Mutating a nanobody against a Paenibacillus PadR family regulator

The chemical problem at this site is that greasy and charged groups sit side by side. The target, a PadR family transcriptional regulator from Paenibacillus, presents aromatic rings and methionines among acidic side chains, so a binder has to cover nonpolar surface without stranding charges. Every effect described here comes from how a structure prediction model rates the interface, and neither structures nor outcomes have been confirmed by experiment.

Target sequence: MLWIDGKARVEIKILGYQYEVIEEWYDDWLTVQIIAQDQNGFQWKAISPSMMTSELKSLRDWLISVRDNQMTWKFAAFMDPEIEVSYIEEGQIELSLSHAFYPHKLIKLDQGEYEKKFIISSTKEVLQEKIEEIDEMLKKFPERCSRYNN

Starting nanobody: QVQLQESGGGLVQAGGSLRLSCAASGRTFSRYMMGWFRQAPGKEREFVAAISNFGDKTKYVDSVKGRFTISRDNSKNTVYLEMNSLKPEDTAVYYCGAVNRGDHKPDRPEDIEYWGQGTQVTVSS

The predicted pose of the binder on its target:
């Protein structure tokens, strides 16, 4: 899934499940890879179990709400802070990368900053493309049921 | 960081109902999985119910299944526990708890990062 901000870009890939077997819904984590480039052409790559399958579905639902002008809150924020998506204004959302997705080589140079932010065009066409890409990710890596009922 | 405050406790007859609320203040409530716990005098704090950060997954201790319902409203920064068919053995101080780390589980007291102050529920026979 490719996110573009001028010369800057973030590619987000789901590599697979973090755990082969889960006992409960709170164990259903995905291994996520980012490949990113900033406006200056600096590139980095990282891999982290940064998102649950249920959170990927919630991101999809949030993007639908933005597309349809039915948004009830201004961000898709997950348990792990590595990825956050925020509404800025009509036609613009913000992607934030932090912690394990922050460029490791810049930590010593970037005093007091632990976030890379990208301003993404959020036209209906762009949002629809993201929604469809997430749908394909969820077909390949569906939410797994617990062995135990709630 | 999040701060939690329970409310809605009180005295009720056996077979009665109560609704507890847990109001959260601070940043980004949707980062937190939430749990309800209870502690009777002289006993350890025990798990009652848990809910995922977006509210689509729940878990209950067997003794409350079918009687208690956990829910949340992230637009109001609040988690609820609806308690029906109350029994004297449900008498306890009820606590809400929050976790926002992937290796922390919302049904384990030792994993809870933030606790509310508690609300008393007393069920008379």
């Amino acid at each position: 899934m490719l996110w573009i901000d001028g010369k800057a870009r973030v590619e987000i890939k789901i590599l697979g499940y973090q755990y082969e077997v889960i006992e409960e819904w709170y164990d259903d984590w995905l291994t996520v890879q980012i490949i990113a480039q900033d406006q200056n052409g600096f590139q980095w790559k990282a891999i982290s179990p940064s998102m649950m399958t249920s959170e990927l579905k919630s991101l999809r639902d949030w993007l639908i709400s933005v597309r349809d002008n039915q948004m009830t809150w201004k961000f898709a924020a997950f348990m792990d802070p590595e990825i956050e998506v925020s509404y800025i204004e009509e036609g613009q959302i913000e992607l934030s990368l932090s912690h394990a997705f922050y460029p490791h080589k810049l930590i010593k140079l970037d005093q007091g900053e632990y976030e890379k932010k990208f301003i993404i065009s959020s036209t209906k066409e762009v949002l629809q493309e993201k929604i469809e890409e997430i749908d394909e990710m969820l077909k390949k890596f569906p939410e797994r049921c617990s062995r135990y009922n709630n | 960081q999040v701060q939690l405050q329970e409310s809605g406790g009180g005295l009720v007859q056996a077979g009665g109902s109560l609704r507890l609320s847990c109001a959260a203040s601070g940043r980004t409530f949707s980062r937190y999985m939430m749990g309800w716990f209870r502690q009777a005098p002289g006993k350890e704090r025990e798990f009652v119910a848990a809910i995922s950060n977006f509210g689509d997954k729940t878990k209950y201790v067997d003794s409350v299944k079918g009687r208690f319902t956990i829910s949340r409203d992230n637009s109001k920064n609040t988690v609820y526990l609806e308690m029906n068919s109350l029994k004297p053995e449900d008498t306890a101080v009820y606590y809400c708890g929050a976790v926002n780390r992937g290796d922390h589980k919302p049904d384990r007291p030792e994993d809870i990062e933030y606790w509310g102050q508690g609300t008393q529920v007393t069920v008379s026979s």

Numbering runs sequentially along each chain and follows no antibody scheme. Each mutant is built on and compared with the current lead, initially the starting nanobody.

1. F to T at position 54, in CDR2, gives a mutant that is more likely to bind, by the model. The phenylalanine lies against target E55, S58 and F78, and threonine keeps E55 and S58. Nearby, binder S30 and R31 lose hydrogen bonds to the target backbone, so the contacts do not readily explain the gain. The ring may simply be an awkward fit. This becomes the current lead.

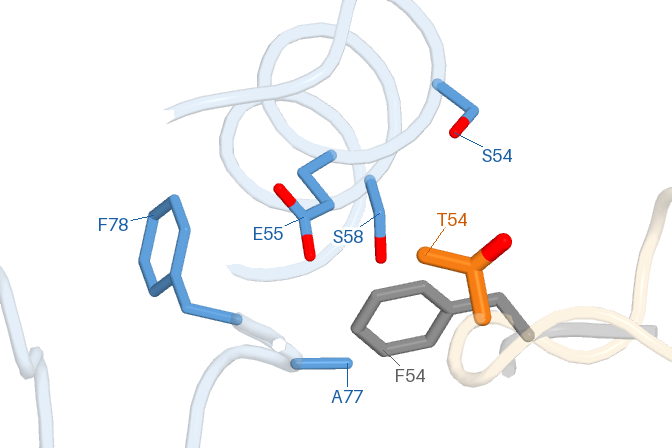
F to T at position 54 beside target E55, S58 and F78, with the old side chain gray, the new one orange and target residues blue. Dashes in these pictures mark polar contacts in a single prediction; the description keeps to bonds found in a majority of the models.

2. The next mutant combines S to R at position 30, M to I at 33, S to T at 52 and N to K at 53. By the model, it is far less likely to bind, and no reliable binding geometry emerges. In the current lead, these CDR1 and CDR2 residues reach target W73, A77, W25, Y26 and M79, and binder N53 hydrogen bonds to target E55. The damage cannot be assigned to one mutation.

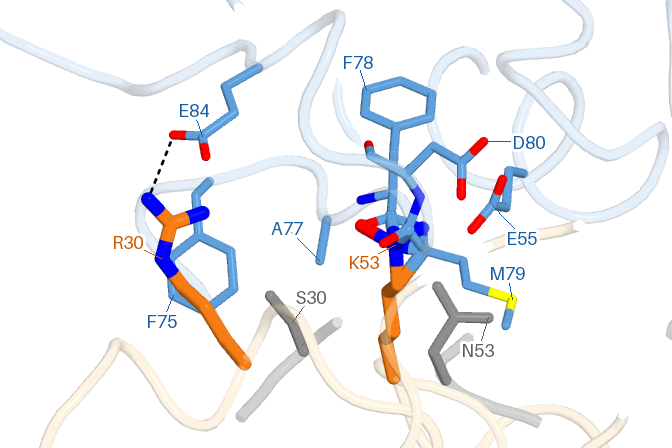
N to K at position 53 and S to R at 30, with target E55, F75, A77 and F78.

3. K to H at position 105, in CDR3, leaves the predicted chance of binding about the same. Histidine keeps the contact with target Y26 but gives up the salt bridge to target D27, which suggests that this ion pair contributes little. The lysine stays.

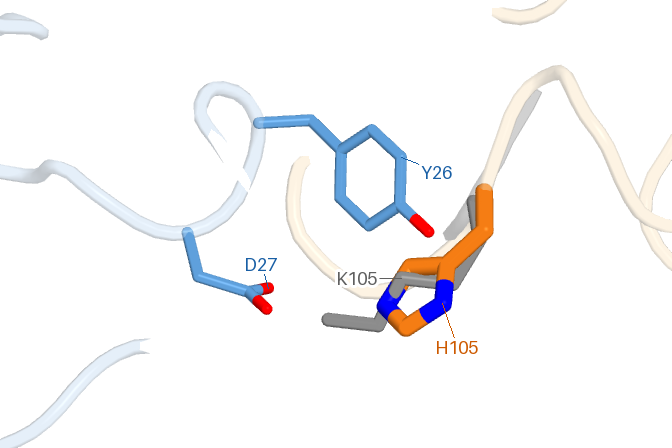
K to H at position 105, next to target Y26 and D27.

4. With T to S at position 54, the nanobody is less likely to bind, by the model. Serine hydrogen bonds to target S58 but loses threonine's close fit against E55 and S58, and binder S30 slips off target A77. Threonine's methyl group appears to be worth more than the new bond, and the current lead keeps it.

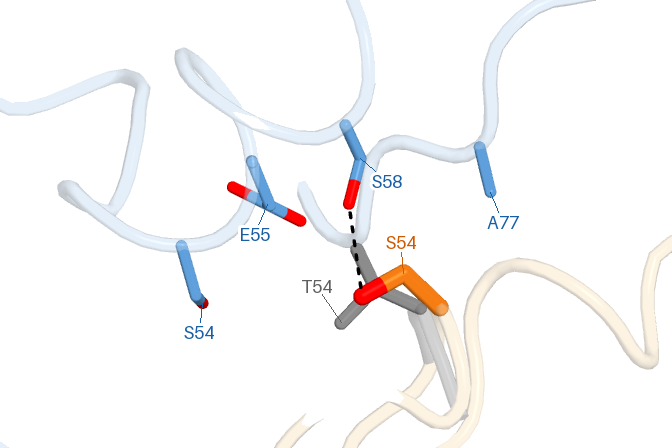
T to S at position 54, with target S54, E55, S58 and A77.

5. T to F at position 58, in CDR2, makes no real difference to the predicted likelihood of binding. This residue hydrogen bonds to target W25 through its backbone, which phenylalanine does equally well. An added contact between binder K59 and target Y148 brings no evident benefit, so threonine remains.

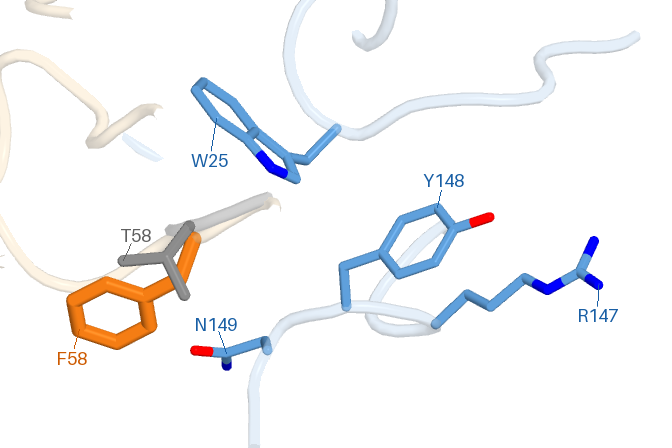
T to F at position 58, near target W25 and Y148.

6. T to N at position 54 comes with three CDR3 mutations: N to D at 100, P to I at 106 and D to N at 107. The model finds this mutant much less likely to bind and cannot place it with confidence. In the current lead, binder T54 rests on target E55 and S58, N100 grazes target M79, and P106 and D107 both meet target Y26, D107 with a hydrogen bond. Disturbing any of these could be responsible.

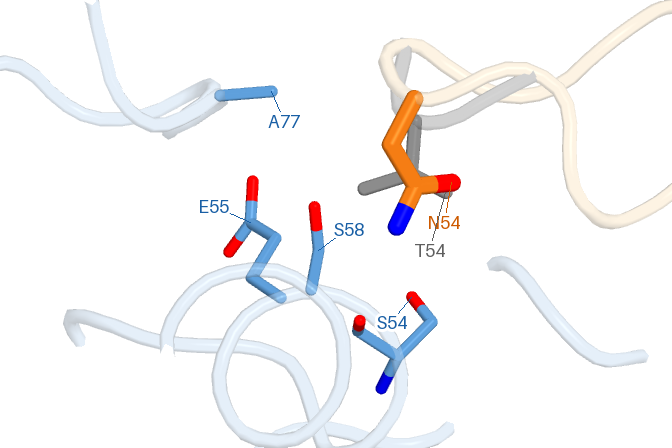
T to N at position 54, overlaid on the earlier design's pose, with target E55 and S58.

7. M to Y at position 33, in CDR1, makes binding far less likely, by the model. Tyrosine keeps methionine's contacts with target W25, Y26 and M79 and adds M52, so contacts alone do not explain the drop. One possibility is that its hydroxyl ends up in a nonpolar pocket without a hydrogen bond partner. Methionine stays.

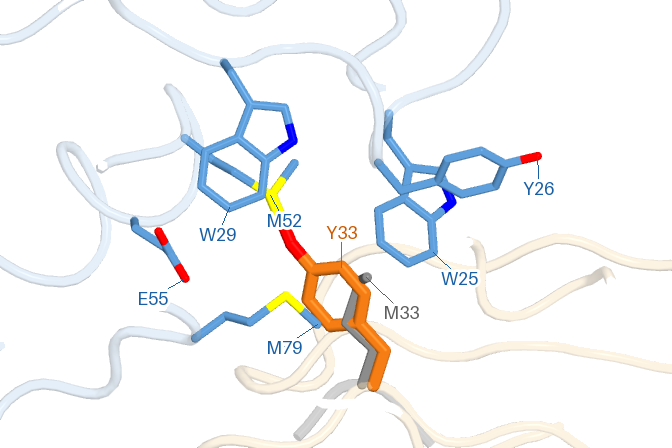
M to Y at position 33, among target W25, Y26, M52 and M79.

8. Here the mutations are S to G at position 30, N to Q at 53, R to D at 101 and P to G at 106. The mutant is much less likely to bind, by the model, and has no dependable placement. The original residues meet target W73 and A77, E55, the edge of M79, and W25 and Y26, respectively. The glycines may loosen the loops, and the charge reversal may suit this acidic surface poorly, but neither effect is isolated.

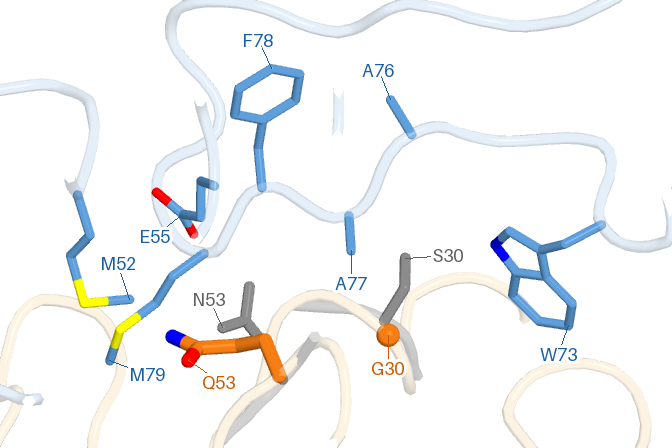
N to Q at position 53 and S to G at 30, overlaid on the earlier design's pose, with target E55, W73 and A77.

9. G to R at position 102, in CDR3, makes the nanobody more likely to bind, by the model. Glycine only skims target W29, M79 and D80. Arginine lies against W29 and P49, hydrogen bonds to the P49 backbone and forms a salt bridge with D80. Its long carbon chain and charged tip seem well matched to this mixed patch. The mutant is now the current lead.

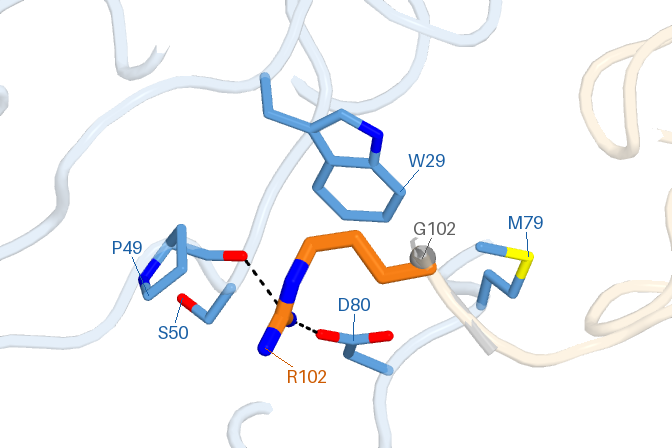
G to R at position 102, with target W29, P49 and D80.

10. After R to L at position 31, in CDR1, the model rates binding as less likely. Arginine rests against target P81, whereas leucine only brushes F78 and M79. Binder T28 picks up target F75 while S30 loses A77. Leucine probably lacks the reach and polar tip that suit this loop, which has target D80 and E84 nearby. Arginine is kept.

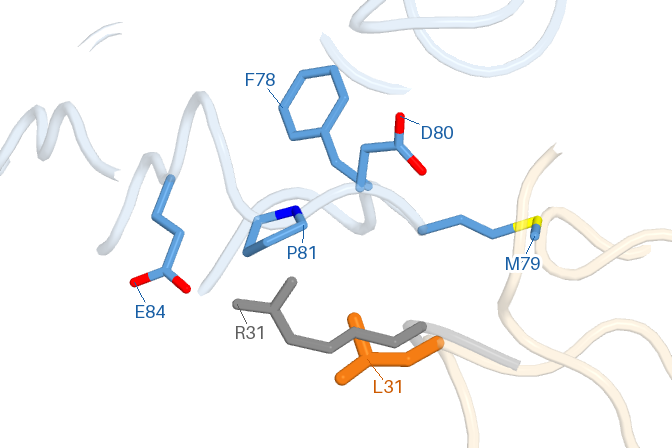
R to L at position 31, near target F78, M79, P81 and E84.

11. This mutant carries S to R at position 52, T to S at 54, V to E at 99 and R to W at 102. It is far less likely to bind, by the model, which settles on no convincing complex. Tryptophan cannot make arginine's salt bridge to target D80, and serine at 54 is already unfavorable alone. A bulky arginine beside target W25 and a new acid near target M79 may add to the cost.

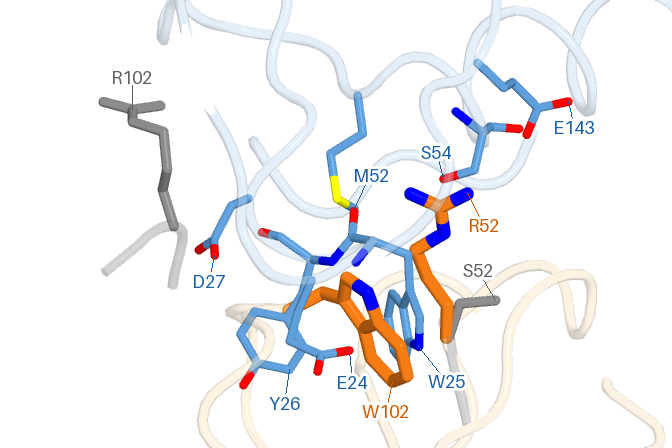
R to W at position 102 and S to R at 52, overlaid on the earlier design's pose, with target W25, Y26 and D27.

12. S to F at position 30 is about as likely to bind as the current lead, by the model. Serine touches target A77, while the ring also reaches W73 and F75, and binder R31 gains hydrogen bonds to the backbone of target F78 and D80. The extra contacts bring no clear gain, so the mutation is not adopted here.

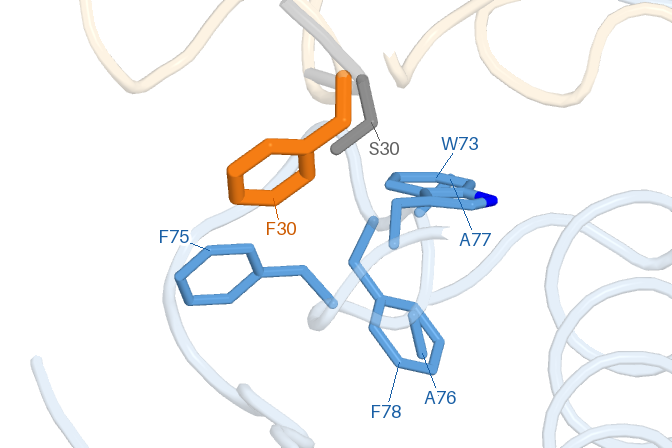
S to F at position 30, with target W73, F75 and A77.

13. K to W at position 57, in CDR2, leaves the nanobody far less likely to bind, by the model. Lysine lies along target W25 and S54 and forms a salt bridge with E143. Tryptophan keeps W25, spreads over target C145, S146 and R147, and hydrogen bonds to E143. That neutral bond is apparently a poor substitute for the charge pair, and binder D56 also ends up near the like-charged target D61. Lysine stays.

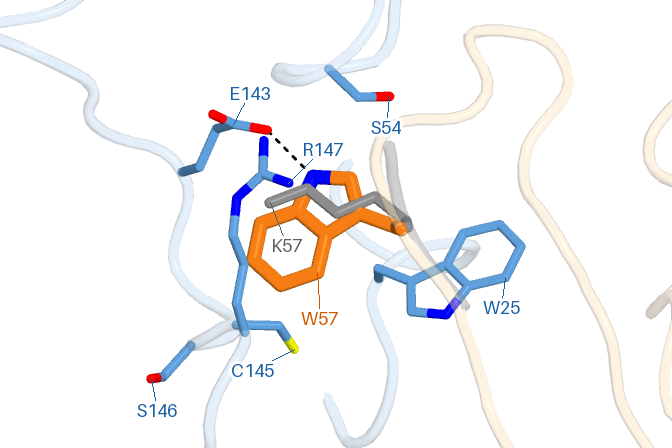
K to W at position 57, with target W25, E143, C145, S146 and R147.

14. S to D at position 30, S to L at 52, T to V at 58 and P to L at 106 together make binding much less likely, by the model. Aspartate hardly engages the target's F75 to F78 stretch. Leucine at 52 keeps target W25 and adds M52, valine preserves the backbone bond to W25, and leucine at 106 still meets Y26. However, binder M33 loses W25 and D107 loses its close fit against Y26, so the set may disturb the grip on this aromatic pair.

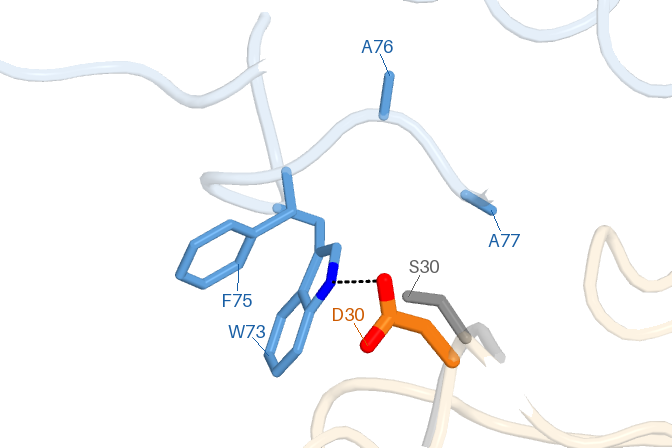
S to D at position 30, near target W73, F75, A76 and A77.

15. With S to F at position 30, M to F at 33, T to L at 54 and K to M at 59, the mutant is more likely to bind, by the model. Binder F30 covers target F75 and A77, and F33 adds target M52 to W25, Y26 and M79. Binder L54 fits against target S54, E55 and S58, while M59 trades a salt bridge with target E24 for contact with E24, W25 and Y26. Phenylalanine at 33 reaches the same residues as tyrosine did, which fits the hydroxyl being the earlier problem, though the other mutations prevent a clean comparison. All four pass into the current lead, and none can be credited alone.

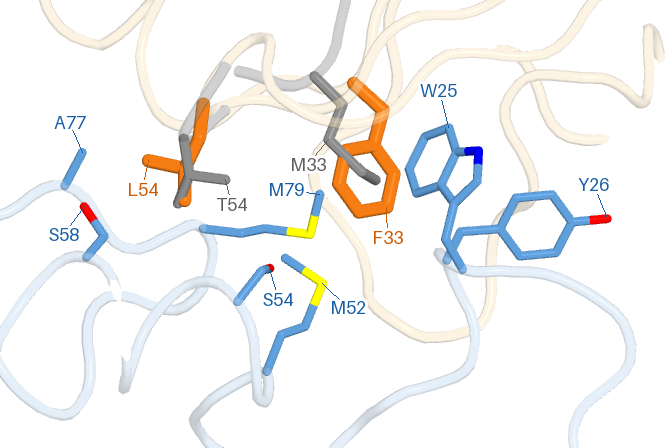
M to F at position 33 and T to L at 54, with target W25, Y26, M52, S54, S58 and M79.

16. F to I at position 33, N to V at 100, R to K at 102 and P to S at 106 yield a mutant that the model considers far less likely to bind. Isoleucine loses target Y26 and M52, and serine barely reaches Y26. Lysine stays against target W29 and P49 but makes neither the backbone hydrogen bond nor the D80 salt bridge. Valine, like asparagine, only grazes target M79. The losses probably add up, and the current lead stands.

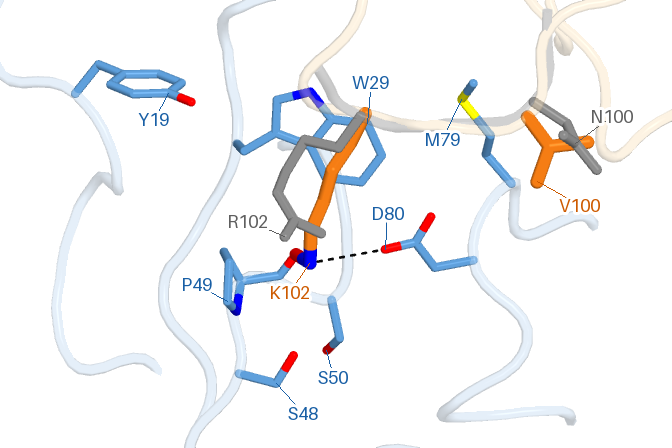
R to K at position 102 and N to V at 100, with target W29, P49, M79 and D80.

17. On changing K to V at position 57, binding becomes much less likely, by the model. Valine touches target W25 and Y148 but cannot pair with E143. Binder T58 also loses its backbone bond to W25, and M59 loses target E24. Both a large and a small neutral replacement fare badly, which points to lysine's charge as important, and it is retained.

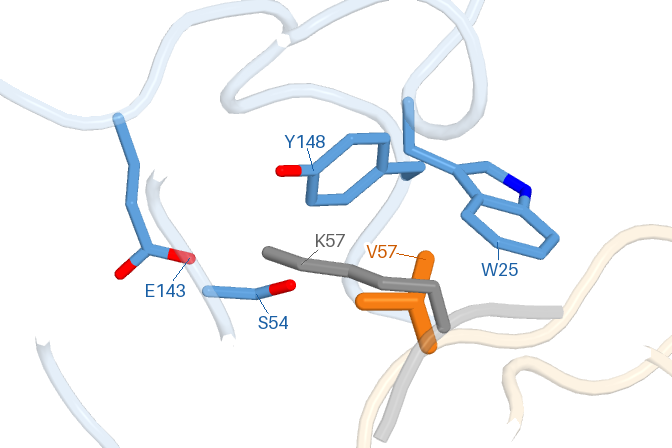
K to V at position 57, with target W25, E143 and Y148.

18. N to I at position 53, in CDR2, is less likely to bind, by the model. Isoleucine touches target E55, A77, F78 and M79 but gives up asparagine's hydrogen bond to E55, and binder L54 comes away from target S54 and E55. The bond may both satisfy the acid and position the loop. Asparagine stays.

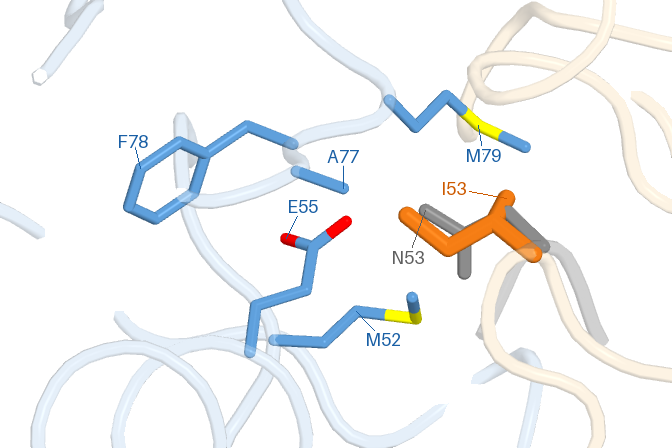
N to I at position 53, with target E55, A77, F78 and M79.

The best design overall is mutant 15, which by the model is far more likely to bind than the starting nanobody and has a confidently predicted interface. It differs from the start by F30, F33, L54, M59 and R102.

Final nanobody: QVQLQESGGGLVQAGGSLRLSCAASGRTFFRYFMGWFRQAPGKEREFVAAISNLGDKTMYVDSVKGRFTISRDNSKNTVYLEMNSLKPEDTAVYYCGAVNRRDHKPDRPEDIEYWGQGTQVTVSS

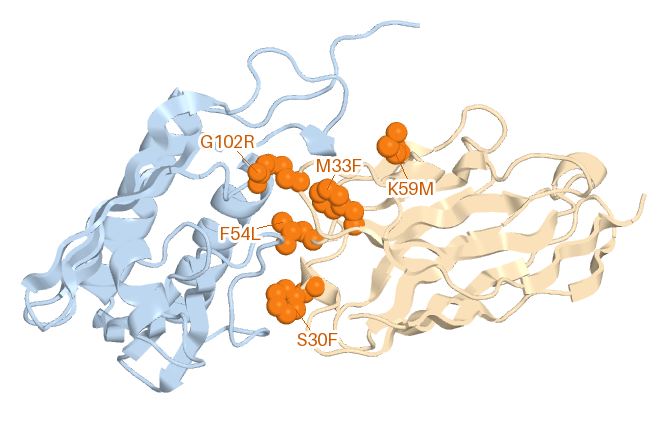
The whole final complex, with the target pale blue, the binder pale orange and side chains that differ from the start as orange spheres.

The predictions favor nonpolar cover for the target's W25, Y26, M52 and M79 patch, supplied by binder F33 and M59, with S52, P106 and D107 around it. At binder position 54 they favor a medium side chain with some nonpolar bulk: threonine beats phenylalanine and serine, and leucine works in combination. Positions 58 and 105 tolerate the single swaps tried, as does 30, where phenylalanine lies against target F75 and A77.

The target's acids call for specific partners. The model prefers lysine at binder position 57 for target E143, arginine at 102 for D80 and the P49 backbone, and asparagine at 53 for E55. It also prefers arginine at 31, which in the final design bonds to the target's F78 to D80 backbone and pairs with E84. The predictions argue against tyrosine at 33 and against replacing these polar partners with hydrophobic residues, even when the replacement touches more of the target.